Changing an antibody Fv against ribose 5-phosphate isomerase B

The target is bacterial ribose 5-phosphate isomerase B: MIVLGSDHGGFELKEAIMKHLKEQGKEFIDVGCYNTDSVDYPIIAKKLCSKITSKEAEIGILCCGTGIGMSMVANKIRGIRAACCSDTFSARLTRMHNNANVLCLGGRVLGIGLALDLVDNFLNAEFEGGRHQRRVDMFED

The starting Fv, with its heavy and light chains each numbered sequentially, is: VH: EVHLLESGGNLVQPGGSLRLSCAASGFEFSDYAMSWVRQAPGKGLEWVSGVFPLGDRKDYADAVKGRFTITRDNSKNTLYLQMNSLRAEDTAIYYCAKNPWGSAPPILPSWGQGTLVTVSS VL: DIQMTQSPSSLSASVGDRVTITCQASQDIFDDVAWYQQKPGKAPELRIYDAANLHTGVPSRFSGSGSGTDFTFTISSLQPEDIATYYCQQTFFRRTTFGPGTKVDIK

This is the structural model for those sequences.
């Protein structure tokens, strides 16, 4: 299960991603926001991460203006590994090597086409495990 | 205008089966998650089951899990609830309800009028 | 599953009174609470979502507040047409749950 969230600055990007996922036949949970009215992005990040820690979802996508604030909030939550990415290589490798479970995207940073490519690279990659698991386990020592 | 019309409620004996239908119109049915909510006579609201827009993800209340099956036919704009192994405590008005958008949380802005299911010997 | 409780179970008030209903969740659900009005013999109607947002067409005398585990639904000036049972609902998890309801009557 994929969970999505955005603040008002990432709302249009999140809507484009949901359309993209629907066209791919993928189902998802949308935790907001639901319009362009201003919202506090830390609340959205915490809602999304709670879906992952409660096991209702396995992977999340957070959108705001830059994506950076979303990643900062998410990474304070035990069990969350959030990556703010601006290129497809990083989006793929953070899944493969860091077992990232949240991708953070900036709606004022990324064009829609590139953002959808980041989403596809992130969702289609698999964590490689092995010695990468050992290092990931150290994140929360 | 969103319209939801439930049908198939009936009197049935314990252990029996029944299939409820909900005909939907006034919106793009395949874009929205759908729910069944029931209300026993004189009692409160109880969520029964929900299904995602594509029909592949389904959730059930513990009281009905293994006995009830939610399905949808997006080509017919119809939601179904197959109820097997019915018990007296399943006696209720069953409402069809719609989420406000796609795969949003189960906020329920639109409800049908309900269909009565009575389980007694 | 999240347990939702409501208080009071019933109340009677005069036309024009301020009416307050409370709802508690068994765990933090942020602002993910909806409130429904159900008039006798009718389907429930959404009044409030996300704790404080009025659903389209809902009179301004209705309001909601709260976050975390404690939530409040208020009718600022009770009208005769507000006789109903009111339910809160946690909308945080897909397996949503309703409170037991609060019956509101006119004295």
């Amino acid at each position: 299960m994929i969970v999505l969230g955005s603040d008002h600055g990432g709302f249009e990007l999140k809507e484009a991603i949901m359309k993209h996922l629907k066209e791919q036949g993928k189902e998802f949970i949308d935790v907001g926001c639901y319009n362009t009215d201003s919202v506090d992005y830390p609340i959205i990040a915490k809602k999304l991460c709670s879906k992952i820690t409660s096991k209702e979802a396995e992977i999340g996508i957070l959108c705001c203006g830059t994506g950076i604030g979303m990643s900062m909030v998410a990474n304070k939550i035990r069990g969350i590994r959030a990556a703010c990415c601006s290129d497809t290589f990083s989006a793929r490798l953070t899944r493969m090597h860091n077992n990232a479970n949240v991708l953070c995207l900036g709606g004022r940073v990324l064009g829609i086409g590139l953002a959808l490519d980041l989403v596809d690279n992130f969702l289609n990659a698999e964590f490689e495990g092995g010695r990468h698991q050992r290092r990931v386990d150290m994140f929360e020592d | 205008e969103v319209h939801l019309l439930e049908s198939g409620g009936n009197l049935v004996q314990p252990g029996g089966s029944l299939r409820l239908s909900c005909a939907a119109s006034g919106f793009e049915f395949s874009d929205y998650a759908m729910s069944w909510v029931r209300q026993a006579p004189g009692k409160g609201l109880e969520w029964v089951s929900g299904v995602f827009p594509l029909g592949d993800r389904k959730d059930y209340a513990d009281a009905v899990k293994g006995r009830f099956t939610i399905t949808r036919d997006n080509s017919k704009n119809t939601l179904y609830l197959q109820m097997n192994s019915l018990r007296a405590e399943d006696t209720a008005i069953y409402y069809c309800a719609k989420n406000p958008w796609g795969s949003a949380p189960p906020i329920l802005p639109s409800w049908g009028q309900g269909t009565l299911v009575t389980v007694s010997s | 599953d999240i347990q939702m409780t409501q208080s009071p179970s019933s109340l009677s008030a005069s036309v024009g009174d301020r009416v307050t209903i409370t709802c508690q969740a068994s765990q933090d659900i942020f602002d993910d609470v909806a409130w429904y009005q159900q008039k006798p013999g009718k389907a429930p109607e959404l009044r409030i979502y996300d704790a404080a947002n009025l659903h389209t067409g809902v009179p301004s005398r209705f309001s909601g507040s709260g976050s975390g585990t404690d939530f409040t639904f208020t009718i600022s000036s009770l009208q005769p047409e507000d006789i109903a049972t009111y339910y809160c609902q946690q909308t945080f998890f897909r397996r949503t749950t309703f409170g037991p309801g609060t019956k509101v009557d006119i004295k």

Every structure and binding outcome here is a computed prediction, not a measurement.

The first trial makes two changes to the starting design, our initial template: heavy L54N and light F93R. Heavy L54, in CDR-H2, rests against target G25 and E27 and hydrogen-bonds to E27 through its backbone, while light F93, in CDR-L3, lies against target S54 and E56. The variant is predicted to bind far less strongly, so the template stays. The model cannot place it reliably on the target. Trading hydrophobic side chains for polar ones may cost packing, but neither change can be blamed alone.

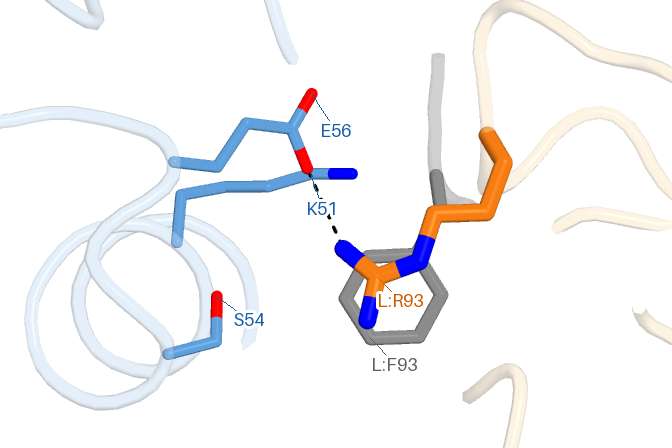
Light F93R beside target K51, S54 and E56, with the old side chain gray, the new one orange and target residues blue. In every panel, a dashed line is a polar contact in that particular model; the discussion ignores those that don't recur across predictions.

Trial 2 pairs light F30Y, in CDR-L1, with light D50E, in CDR-L2. Light F30 leans on the target's helical K46 and K47, and light D50 only grazes target Y34. Our model estimates that the pair leaves binding about the same, and neither change is kept. The tyrosine meets the same lysines, the longer glutamate settles against Y34, and light D32 gains packing with target K47. Added contact need not bring an advantage.

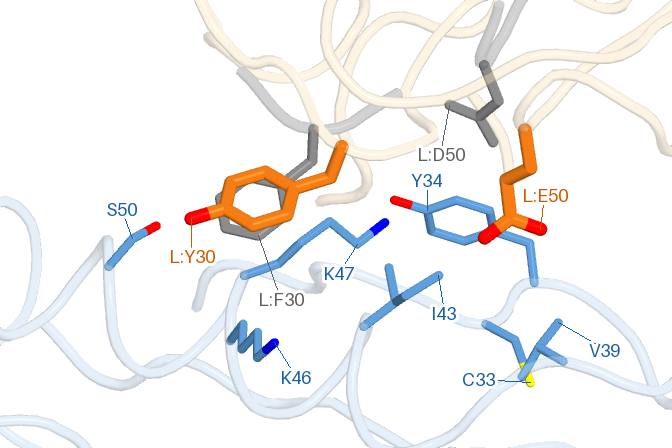
Light F30Y and D50E, with target residues including Y34, K46 and K47.

Trial 3 tries heavy F52L in CDR-H2, where the phenylalanine touches target loop residues M1, E27 and I29. From what the model says, the change likely diminishes binding, and it is set aside. No dependable bound arrangement emerges, so there are no new contacts to explain the result.

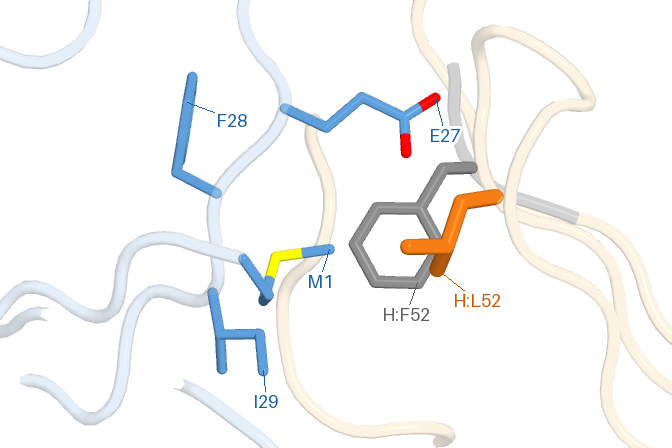
Heavy F52L with target M1, E27, F28 and I29.

In trial 4 the binder is modified through heavy L54Y, replacing the leucine that sits against target G25 and E27. Its predicted affinity falls, and the leucine stays. Tyrosine keeps the same neighbors and the backbone hydrogen bond to E27, so the contacts do not account for the loss. Perhaps a large, rigid ring fits this loop less comfortably.

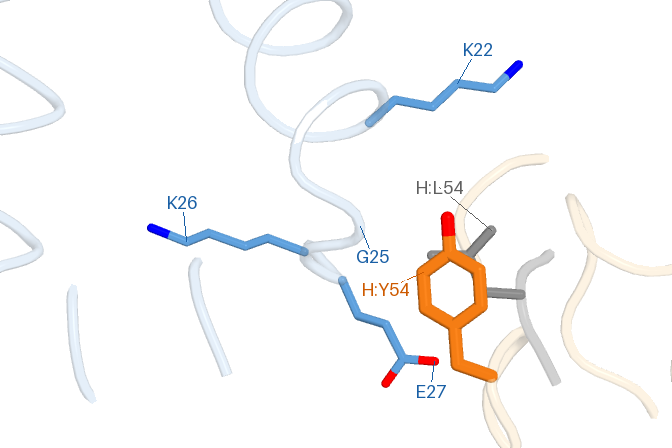
Heavy L54Y with target K22, G25, K26 and E27.

Trial 5 makes heavy A104F in CDR-H3, where the alanine just brushes target D30 and Y34. In the model, this variant probably binds less strongly, so it is dropped. The phenylalanine lies against different target residues, I29 and K51. That suggests the ring cannot be housed where the methyl group sits, and that its new contacts do not repay the adjustment.

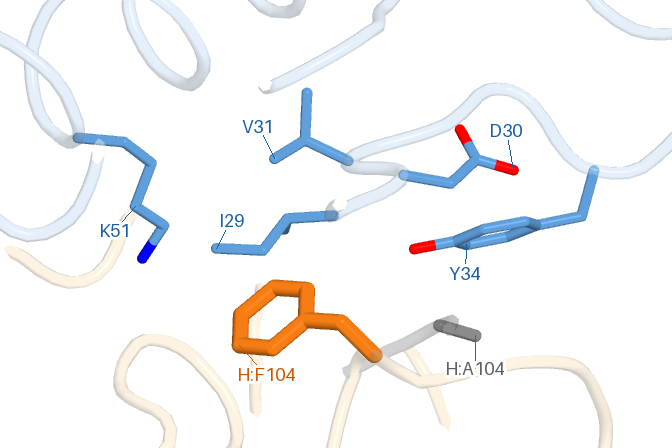
Heavy A104F with target I29, D30, V31, Y34 and K51.

Trial 6 reverses a charge in CDR-H2 with heavy D56K. The aspartate's backbone hydrogen-bonds to target E27, and its negative side chain lies close to that glutamate. Our model estimates that the change boosts binding, and the variant becomes the template. Lysine keeps the backbone bond, lies along E27 and adds a hydrogen bond to the backbone of target G25. Relief of charge repulsion is a likely reason, helped by the new contacts.

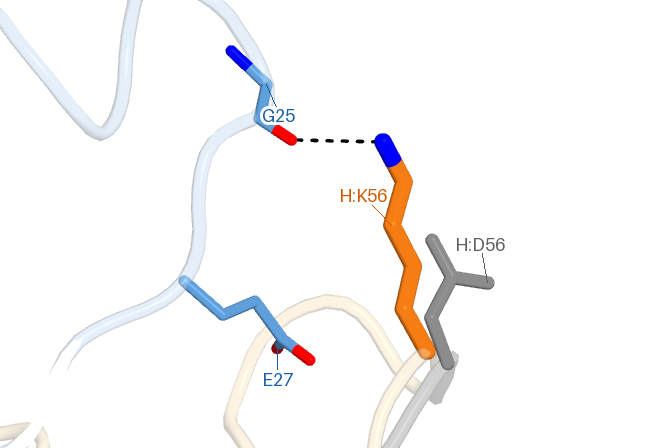
Heavy D56K with target G25 and E27.

Trial 7 makes light R94L in CDR-L3. In the current template, the arginine presses against target I29 and E56, and its backbone hydrogen-bonds to E56. From what the model says, the change likely enhances binding, and it joins heavy D56K in the template. Leucine makes the same contacts, so they offer no direct explanation. A compact hydrophobic side chain may suit I29 better and lose less freedom on binding than a flexible arginine.

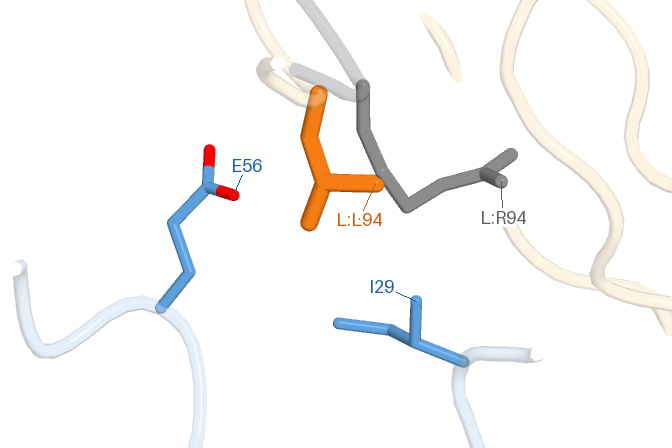
Light R94L with target I29 and E56.

Trial 8 modifies CDR-L1 through light D32K, at an aspartate that forms a salt bridge with target K47. Predicted affinity falls steeply, and the template is unchanged. The model finds no convincing way to seat this variant. Most likely, putting a lysine opposite K47 turns an attraction into a repulsion. Compare trial 6, where the same substitution faces an acidic partner.

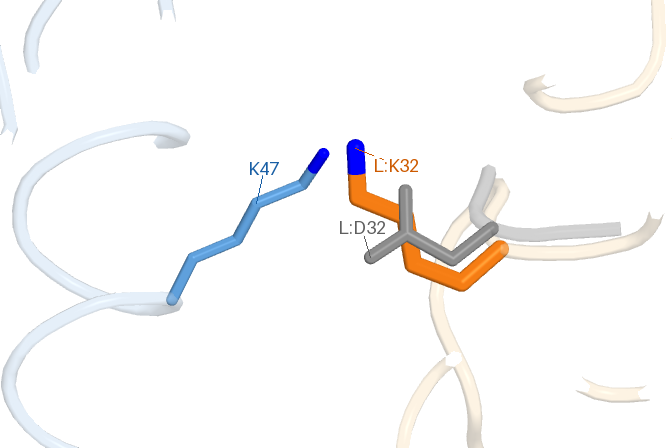
Light D32K, laid onto the template's pose, with target K47.

Trial 9 makes heavy D31L in CDR-H1, where the aspartate forms a salt bridge with the target's helical K22. The variant is expected to bind less strongly and is not kept. Leucine still touches K22, but contact with a lysine's side chain apparently cannot stand in for pairing with its charge.

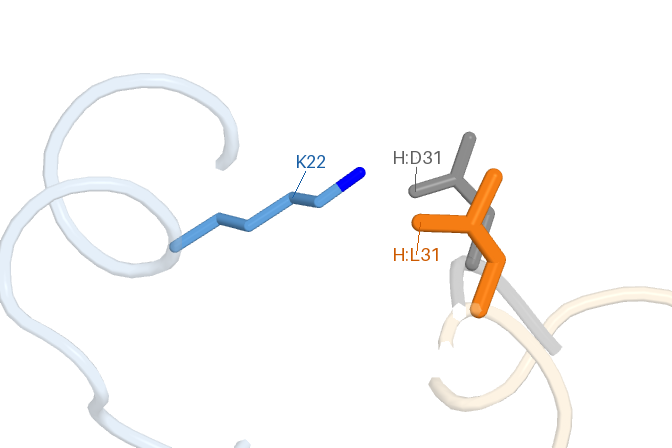
Heavy D31L with target K22.

Trial 10 makes heavy L54G, removing the side chain that rests on target G25 and E27. Our model estimates that this diminishes binding, so the leucine remains. Glycine preserves the backbone hydrogen bond to E27 but loses the packing. Together with the tyrosine result, this suggests that the position favors a medium-sized hydrophobic side chain.

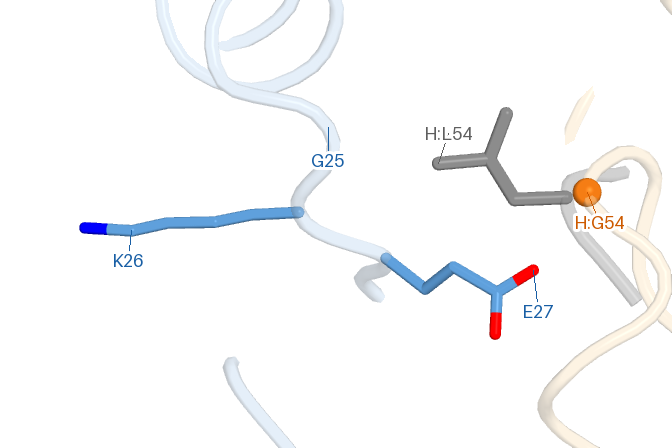
Heavy L54G with target G25, K26 and E27.

Trial 11 tries heavy F52A, taking away the ring that meets target M1, E27 and I29. From what the model says, the change likely weakens binding, and it is discarded. Alanine touches only E27. In CDR-H3, heavy S103 also loses its packing against target F28 and its backbone-to-backbone hydrogen bond with target D30. So deep a cut may loosen the neighboring loop as well.

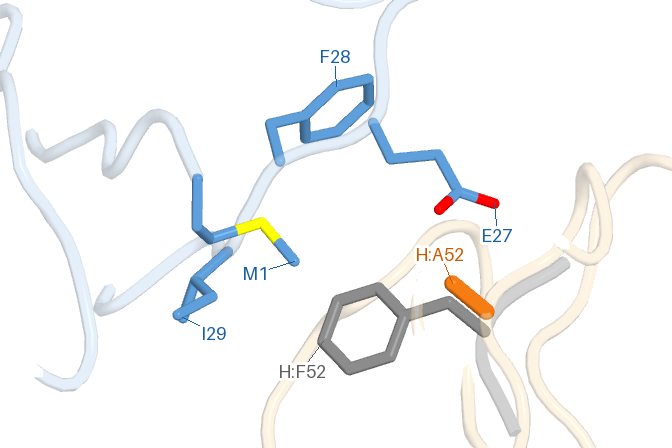
Heavy F52A with target M1, E27, F28 and I29.

Trial 12 alters the same position through heavy F52Q, offering a polar amide to target M1, E27 and I29. Predicted affinity holds about steady, and the template stays. Glutamine only skims target M1, E27 and F28. Heavy S103 loses its backbone bond with target D30, while light F93 gains contact with target S54. These shifts may offset one another, and the ring itself seems dispensable in this template.

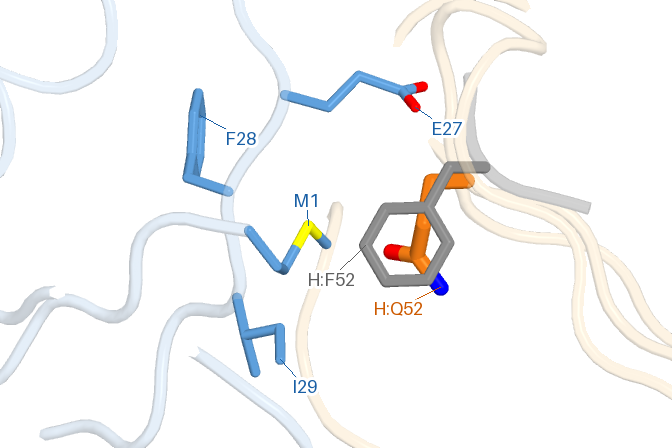
Heavy F52Q with target M1, E27, F28 and I29.

Trial 13 makes light F30S, at the ring that lies across target K46 and K47. The modelled variant probably binds far less strongly, and the phenylalanine is retained. Serine makes only glancing contact with target I43 and K47. Light F92 also loses its packing with K47, as does heavy S103 with target F28. Since tyrosine is tolerated in trial 2, an aromatic ring over the lysines' hydrocarbon stems probably helps steady the wider interface.

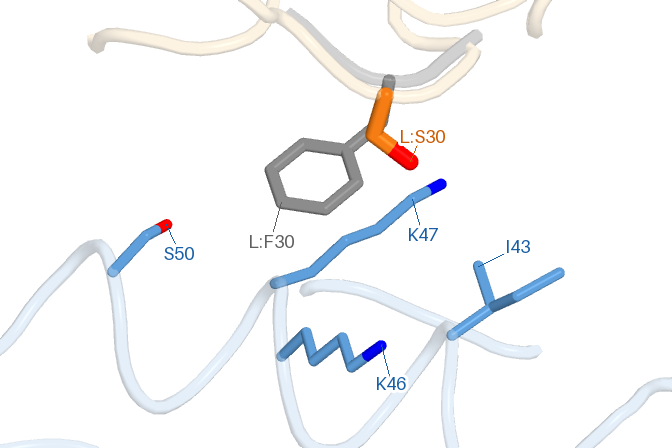
Light F30S with target I43, K46, K47 and S50.

Trial 14 returns to heavy F52L, with heavy K56 and light L94 in the template and the phenylalanine still touching target M1, E27 and I29. Our model estimates that the change boosts binding, and it is carried forward. Leucine contacts M1 and E27, and light F93 gains packing against target S54. It may fill enough space while letting the Fv settle differently. The contacts do not fully explain the reversal from trial 3, but the effect evidently depends on the rest of the binder.

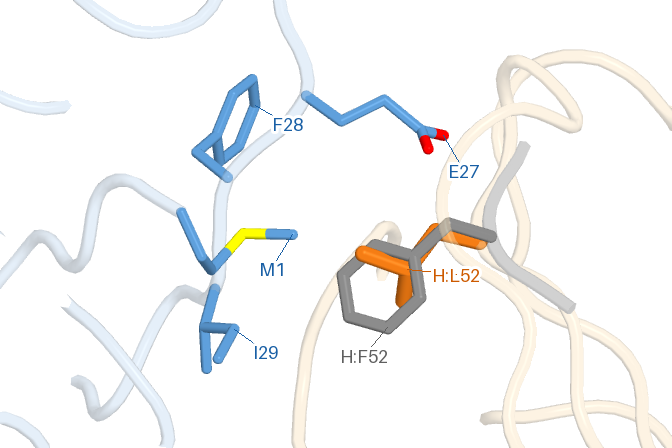
Heavy F52L with target M1, E27, F28 and I29.

Trial 15 combines heavy W101R and heavy I107L in CDR-H3. The tryptophan lies against target Y34, while the isoleucine has no lasting contact with the target. From what the model says, the pair likely enhances binding, and both changes enter the template. Arginine also lies against Y34, and the leucine has no steady partner either. Heavy L52 loses contact with target M1, and heavy S103 loses a hydrogen bond to the backbone of target F28. Arginine could make a cation-pi interaction with the tyrosine, or leucine could adjust the loop's shape, but this trial cannot separate their effects.

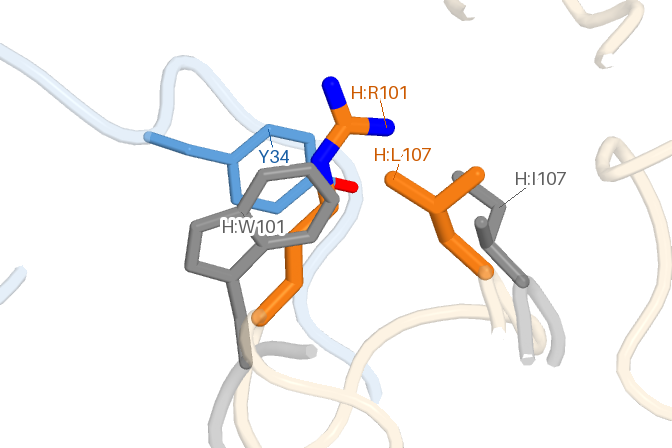
Heavy W101R and I107L with target Y34.

In trial 16 the binder is modified through heavy G55L, at a CDR-H2 glycine whose backbone hydrogen-bonds to target E27. Its predicted affinity falls sharply, and the glycine stays. Leucine touches E27, but the backbone bond is gone. Also lost are the hydrogen bonds from heavy S30 to target K22 and from heavy K56 to target G25, along with the packing of heavy L54 against target K26. Glycine probably permits a backbone shape or close approach that leucine cannot match.

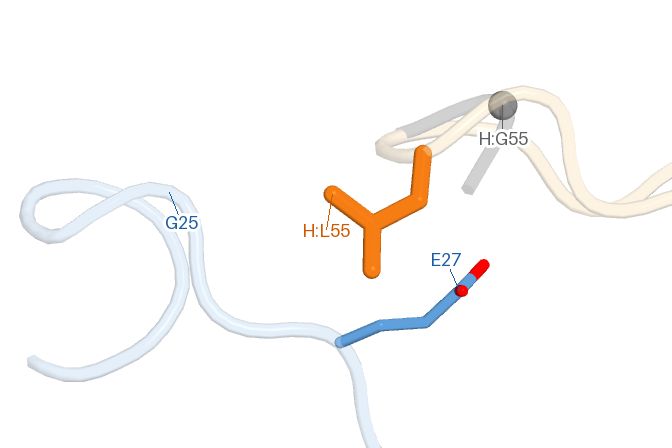
Heavy G55L with target G25 and E27.

The best design is therefore the template from trial 15, carrying heavy F52L, D56K, W101R and I107L together with light R94L. It is predicted to bind far more strongly than the starting design, with a confidently modelled interface.

Its sequence is: VH: EVHLLESGGNLVQPGGSLRLSCAASGFEFSDYAMSWVRQAPGKGLEWVSGVLPLGKRKDYADAVKGRFTITRDNSKNTLYLQMNSLRAEDTAIYYCAKNPRGSAPPLLPSWGQGTLVTVSS VL: DIQMTQSPSSLSASVGDRVTITCQASQDIFDDVAWYQQKPGKAPELRIYDAANLHTGVPSRFSGSGSGTDFTFTISSLQPEDIATYYCQQTFFLRTTFGPGTKVDIK

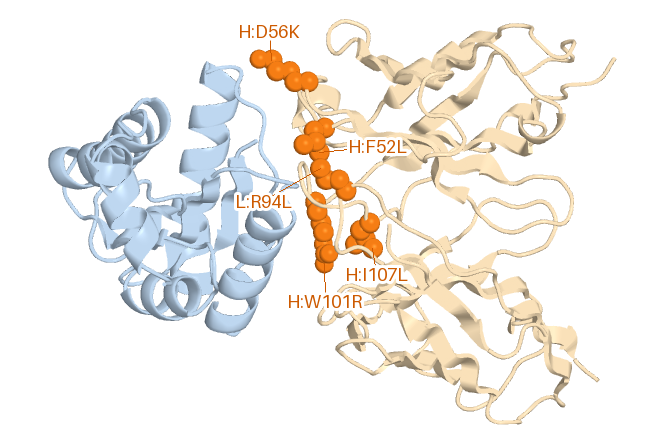
The whole final complex, with the target pale blue, the binder pale orange and side chains that differ from the start as orange spheres.

Against the target's helical lysines, the predictions favor acidic and aromatic side chains. Heavy D31 pairs with target K22, and light D31 and D32 with target K47. An aromatic ring at light 30 covers target K46 and K47, with light F92 alongside on K47 and S50.

Along the target loop from G25 to E27, they favor a CDR-H2 that keeps its backbone hydrogen bonds, with leucine at heavy 54, glycine at heavy 55 and lysine rather than aspartate at heavy 56. Leucine is preferred at heavy 52 only in the template that already holds heavy K56 and light L94. That light-chain leucine does better than arginine beside target I29 and E56. Heavy R101 meets target Y34, although its benefit is seen only in company with heavy L107.

The predictions argue against placing like charges opposite target E27 or K47, trading a salt bridge for hydrophobic contact, cutting light 30 or heavy 52 or 54 down to a tiny residue, and adding bulk at heavy 54, 55 or 104.